Student: The target is HmoA, a heme-degrading monooxygenase from Pseudomonadota: MIATIWRFRVRPEMATEFARAYGPRGDWVHLFERAPGYAGTELLKLHGEPATWLTIDRWQSEAHYAHAKASLADEYAALDRRCEAYTYDETWLGLHTVID

The starting nanobody is: QVQLVESGGGLVQPGGSLRLSCAASGFDFSGYAMNWVRQPPGKGLEWVSGIIKRNGQTTYADSVEGRFTIIRDNDKKMVYLQMTSLKTEDTAVYYCAKDPWDGIPFPGYLEYLDSEGQGTQVTVSS

Predicted complex (target, then binder):
Amino acid sequence: MIATIWRFRVRPEMATEFARAYGPRGDWVHLFERAPGYAGTELLKLHGEPATWLTIDRWQSEAHYAHAKASLADEYAALDRRCEAYTYDETWLGLHTVID
Amino acid sequence: QVQLVESGGGLVQPGGSLRLSCAASGFDFSGYAMNWVRQPPGKGLEWVSGIIKRNGQTTYADSVEGRFTIIRDNDKKMVYLQMTSLKTEDTAVYYCAKDPWDGIPFPGYLEYLDSEGQGTQVTVSS
């Protein structure tokens, strides 16, 4: 199992929209659920830093993640463009192996 | 029509420098992460460097870190690879690739990137 991690700086006035889109019943989960091997998303908010949020997206394997990237590319781009207004900074924290 | 056109390759001696260019058209350039990949003679694709669309975060393969710099110009829809301290091991055809998903391409994803343009040949030889 692998995980991808993003850190976001969210515009305060857009926090409700961000949480709706990135949350467990949000637009990103609806997109990723269509790909084989998607294993869920966690949305985390940093204590003491109200603008700072993390997502952790899980996939059963690198092969599943690669296939999802290829098959969902256009829809990912469209959703990502609609979500650009919610944040003022986004940082890729990498691809991780999940240790049980 | 999506097009990625690589240029700037050539023959250079070890220790030399080159700047590769990638001209993009037919898509919303600023909305995509951009990567350089290369194919050495008789080998598969290797990821070289990437630049994330939103904050311009750059990433590099260990073999090129400190020697190569990726740059994007959203106004001109260009990606560059500034190469310095070139080695014979850098001999390859270099391709640029777009990716709506930010992040470092991994070996299993490179096969989906398959050359989008014709690439540009870099030859490092004495």

How does it sit?

Tutor: All structures and binding changes here are computer predictions, not laboratory measurements. Numbering runs sequentially along each chain, without an antibody scheme.

The binder's CDR3 loop lies against a helical face, with W101 among target F32, Y65, K69 and Y76. In CDR2, K53 and R54 pair with target acids, while N55 and Q57 hydrogen-bond to a strand's backbone. In CDR1, D28 forms a salt bridge with target R81.

Student: What does R54L do?

Tutor: Predicted binding is reduced, so the start remains the working design. Arginine forms salt bridges with target D80 and E90 and hydrogen-bonds to D80's backbone. Leucine's side chain can do neither, which may explain why this mutant cannot be placed reliably.

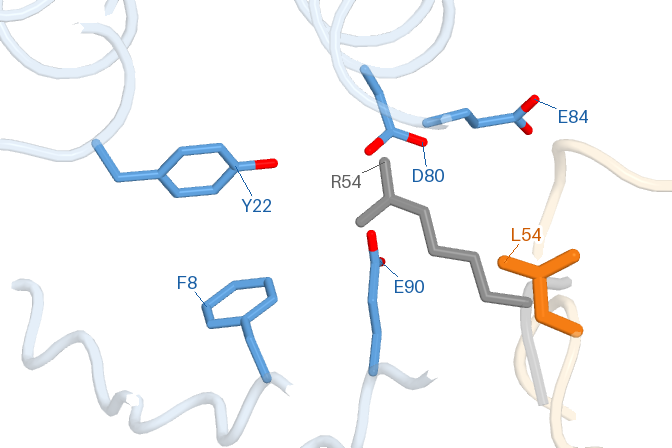
R54L near target D80 and E90, with the old side chain gray, the new orange and target residues blue. The close-ups each come from a single predicted structure, whose polar contacts are dashed; the description keeps to bonds found in a majority of the models.

Student: And I104P, in CDR3?

Tutor: A predicted gain, making this the working design. Isoleucine only grazes target W92, whereas proline rests against it and may also stiffen the loop. The gain comes despite binder D99 losing its salt bridge to target K69.

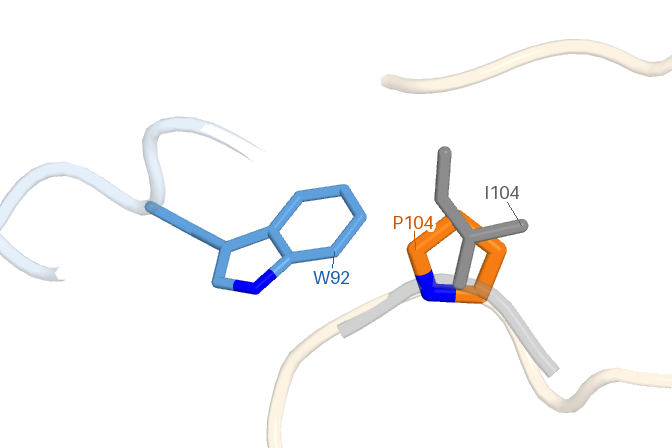
I104P beside target W92.

Student: How about F106S?

Tutor: Predicted binding is essentially unchanged, and the mutation is not kept. Phenylalanine lies against target E62, Y65, A66 and L95; serine just brushes E62 and A66, while binder Y109 picks up target A70. That broad aromatic contact seems dispensable.

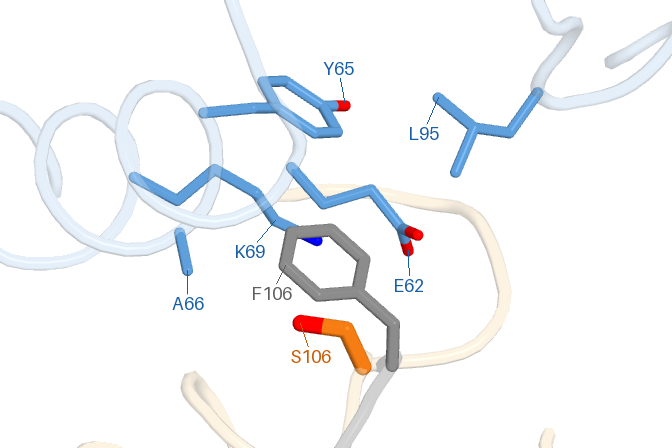
F106S near target E62, Y65, A66 and L95.

Student: What happens with I52A, in CDR2?

Tutor: Predicted affinity increases, and A52 is carried forward. Isoleucine skims target W6, E90 and W92, while alanine makes no lasting contact, and binder Q57 loses its hydrogen bond to target W92. The contacts don't explain this gain.

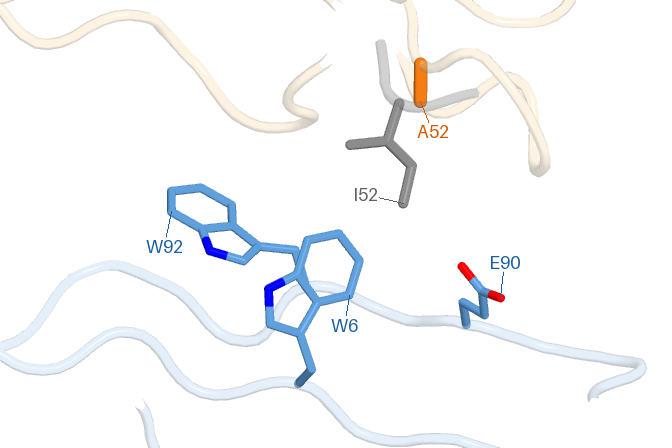
I52A near target W6, E90 and W92.

Student: And E111G, in CDR3?

Tutor: A predicted loss, so E111 stays. Neither residue steadily touches the target, but nearby contacts shift: binder Y109 trades target K69 for A63, and binder Y112 trades target A66 for K69. Although binder Q57 regains its hydrogen bond, glycine may loosen the loop.

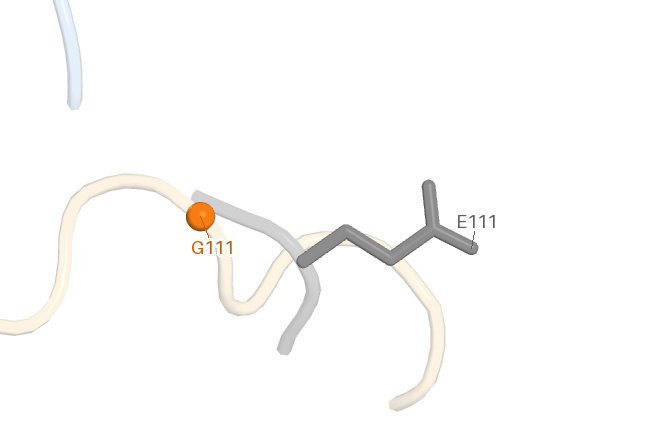
E111G, with no target residue close enough to draw.

Student: What about W101F?

Tutor: This mutant is less likely to bind, by the model, and is set aside. The smaller ring keeps target K69 and Y76 but loses F32 and Y65. It also lacks the ring NH that lets tryptophan hydrogen-bond to K69's backbone.

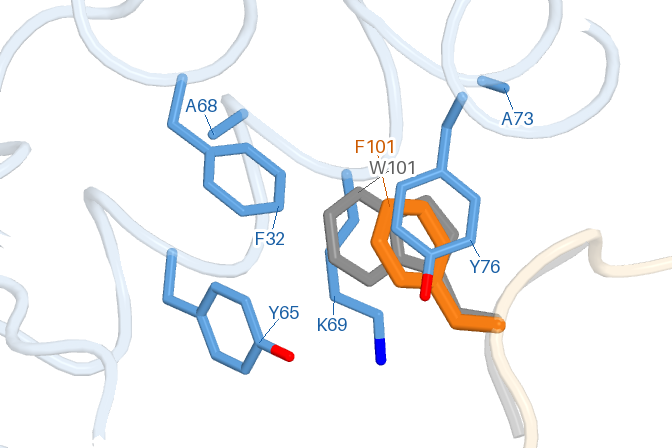
W101F among target F32, Y65, K69 and Y76.

Student: Next door, what does D102F do?

Tutor: Predicted binding is improved, and F102 joins the working design. Aspartate touches target W6; phenylalanine reaches both W6 and W92. An aromatic ring plausibly suits these two tryptophans better than a charge does. Binder Q57 also settles against target W92 and recovers its hydrogen bond there.

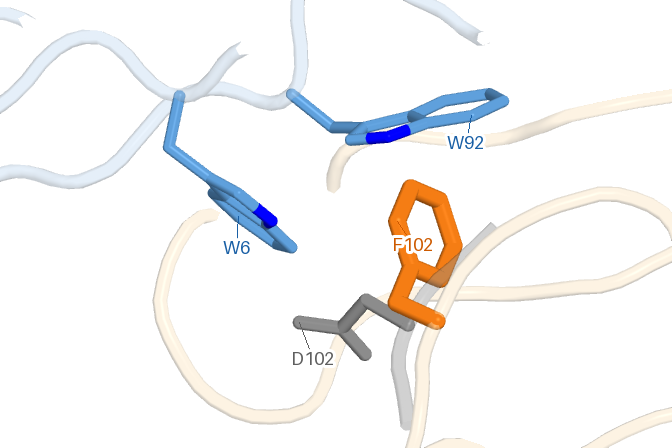
D102F beside target W6 and W92.

Student: And W101G?

Tutor: A large predicted loss, so tryptophan stays. Its contacts with target F32, Y65, K69 and Y76 give way to a backbone hydrogen bond to Y76. Glycine probably leaves that space empty and the loop slacker. Binder R54 also shifts from target D80 and E84 toward T87.

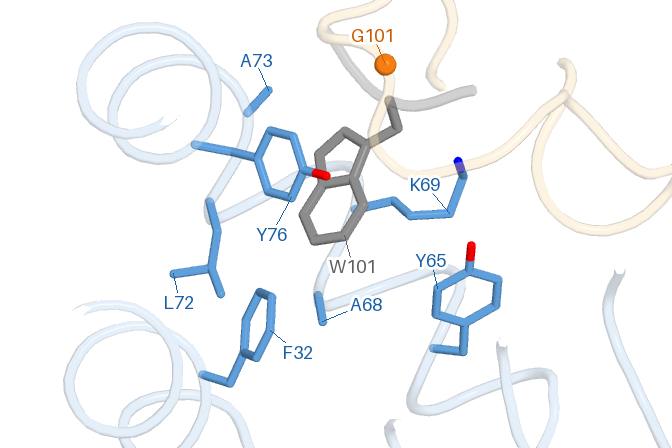
W101G among target F32, Y65, K69 and Y76.

Student: How does P100I fare?

Tutor: Predicted affinity decreases sharply, and proline is retained. Both residues touch target A73, Y76 and A77, so those contacts don't explain it. Proline's ring may hold CDR3 in a shape that isoleucine cannot maintain. Binder Y32 also loses touch with target A77.

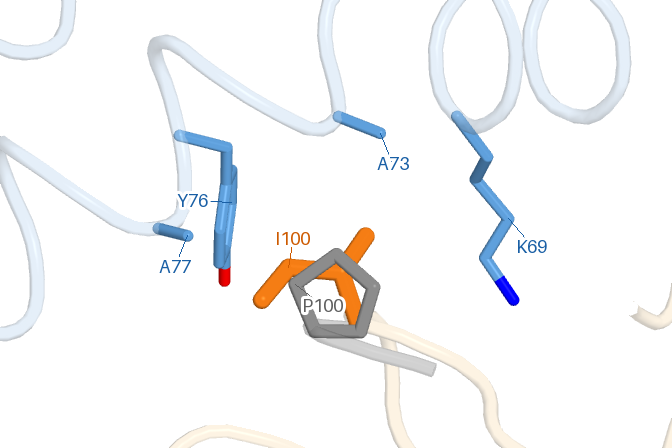
P100I beside target A73, Y76 and A77.

Student: Back in CDR2, what about N55E?

Tutor: Predicted binding is greatly reduced, so N55 stays. Asparagine hydrogen-bonds to the backbone of target E90, while glutamate finds no stable partner. Replacing a hydrogen-bond donor with a negative charge probably suits this acidic patch poorly. Binder K53 gains a salt bridge to target E90, but binder R54 loses its own to target D80.

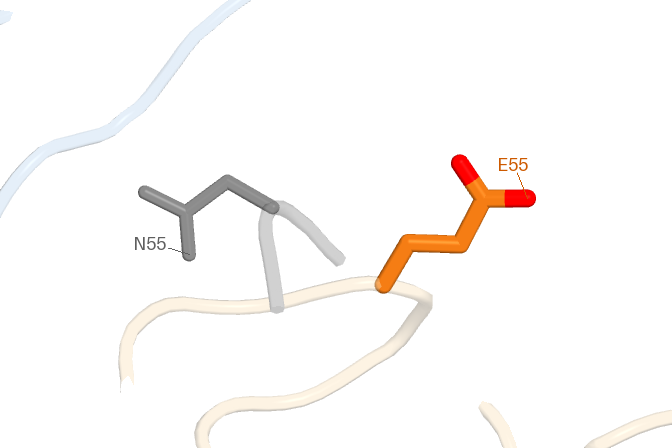
N55E, with the old binder overlaid on the new pose and no target residue close enough to draw.

Student: And Y32M, in CDR1?

Tutor: Predicted affinity holds about level, and the working design keeps tyrosine. Its ring leans on target A77, which methionine scarcely reaches, suggesting that this contact contributes little.

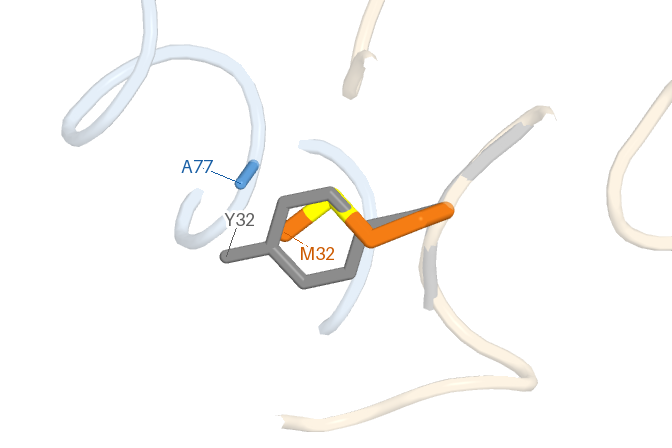
Y32M beside target A77.

Student: What does F106S do in the present working design?

Tutor: Here it brings a predicted gain and is kept. Serine again gives up the ring's contacts for a light touch on target E62 and A66. This time CDR2 rearranges: K53 gains a salt bridge to target E84, while R54 leaves target D80 and E84 for the backbone of T87, near the like-charged R11.

These mixed changes offer no clear cause. The binder has acquired A52 and F102 since the earlier attempt, so the effect apparently depends on that background.

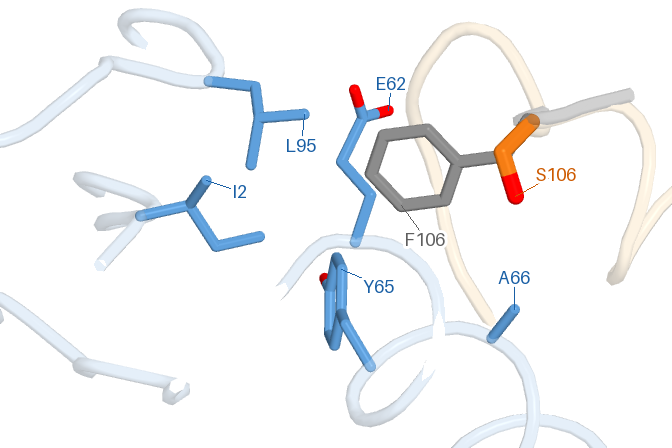
F106S near target I2, E62, Y65, A66 and L95.

Student: What about P104G?

Tutor: Predicted binding is reduced, so P104 remains. Glycine hardly meets target W92, and the CDR2 rearrangement reverses. Both isoleucine and glycine make less contact with W92 than proline does, which suggests that its fit, its rigidity or both matter.

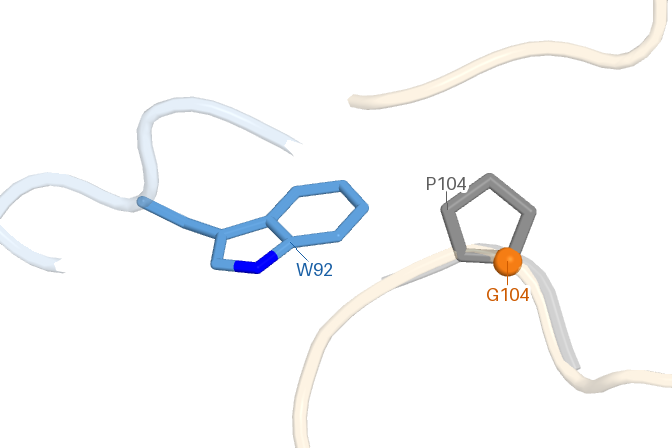
P104G beside target W92.

Student: And S106T?

Tutor: There is no real change in predicted binding, and serine stays. Threonine, with its extra methyl group, makes fuller contact with target E62. Again, touching more of this helix from position 106 brings no evident benefit.

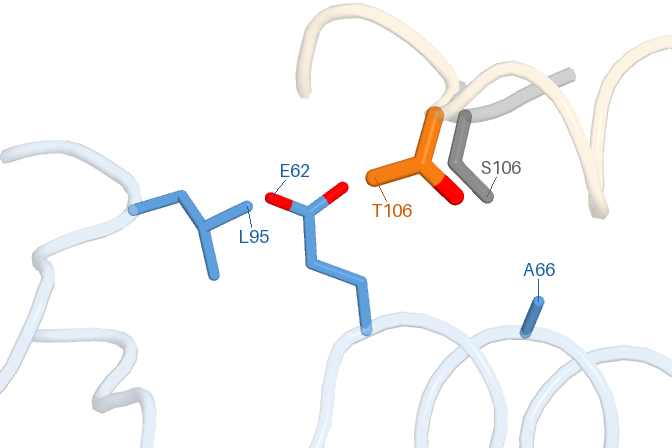
S106T near target E62, A66 and L95.

Student: Further along CDR3, how does Y109F fare?

Tutor: Predicted affinity decreases, so tyrosine is kept. It lies across target A66, K69 and A70, whereas phenylalanine slides to A63 and A66. The hydroxyl may help position the ring, though no hydrogen bond from it is evident. Binder S106 gains a hydrogen bond to target E62, apparently without making up the difference.

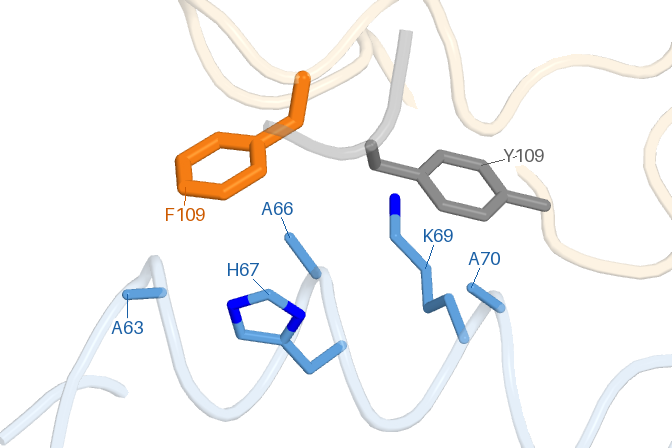
Y109F along target A63, A66, K69 and A70.

Student: What about W101F in this background?

Tutor: Predicted binding is about unchanged, and W101 stays. Phenylalanine again loses target F32, Y65 and the hydrogen bond to K69, but now touches A73 alongside K69 and Y76. That contact, or the F102 and S106 acquired since, may make a smaller ring tolerable.

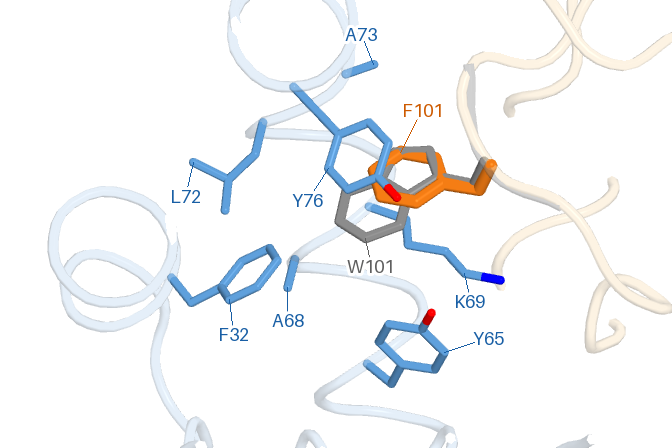
W101F among target F32, Y65, K69, A73 and Y76.

Student: And F102R?

Tutor: By the model, this mutant is far less likely to bind, and it is dropped. Arginine keeps target W6 and reaches F8, Y76, D80 and E90, hydrogen-bonding to Y76 and forming a salt bridge with D80. But it abandons W92, while binder D28 and Y32 lose target R81 and A77, respectively. Burying a charge and disturbing CDR1 may cost more than the new contacts return.

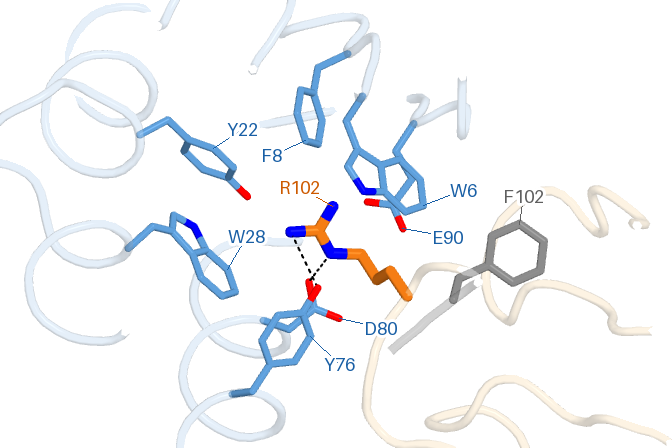
F102R among target W6, F8, Y76, D80 and E90.

Student: What does F102V do?

Tutor: It gives a large predicted loss, so F102 remains. Valine touches target W6 but not W92, and binder K53 loses its salt bridge to target E84 as binder R54 swings back there. Being hydrophobic seems insufficient: aspartate, arginine and valine all miss W92, and all fare worse than phenylalanine.

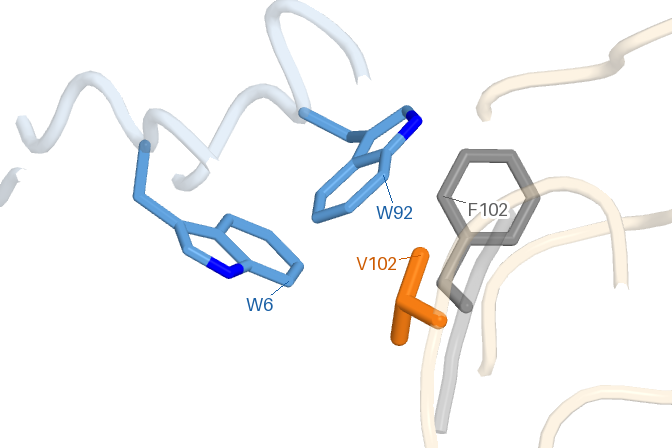
F102V beside target W6 and W92.

Student: Which design is best overall?

Tutor: The one carrying I52A, D102F, I104P and F106S. Its predicted binding is greatly improved over the start, and its interface is modelled with confidence.

Its sequence is: QVQLVESGGGLVQPGGSLRLSCAASGFDFSGYAMNWVRQPPGKGLEWVSGIAKRNGQTTYADSVEGRFTIIRDNDKKMVYLQMTSLKTEDTAVYYCAKDPWFGPPSPGYLEYLDSEGQGTQVTVSS

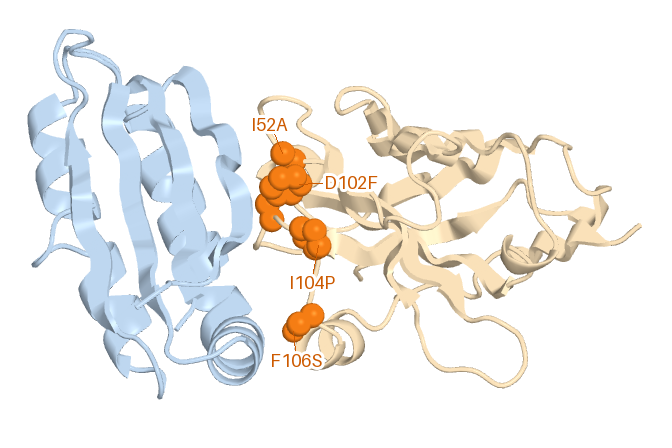
The final complex, with the target pale blue, the binder pale orange and side chains that differ from the start as orange spheres.

Student: So what does this target want from a binder?

Tutor: The predictions favor an aromatic CDR3 braced by prolines. Binder position 101 needs a ring against target K69 and Y76, with tryptophan the dependable choice, and position 102 favors phenylalanine spanning target W6 and W92. Proline suits binder positions 100 and 104, and tyrosine suits 109. In CDR2, the model favors positive K53 and R54 facing target D80, E84 and E90, with neutral N55 and Q57 hydrogen-bonding to the target strand. Small side chains suffice at binder positions 52 and 106.

The predictions argue against glycine at binder positions 101, 104 or 111, leucine at 54, glutamate at 55 and isoleucine at 100. They also disfavor a small or charged residue at 102, even one that makes more contacts.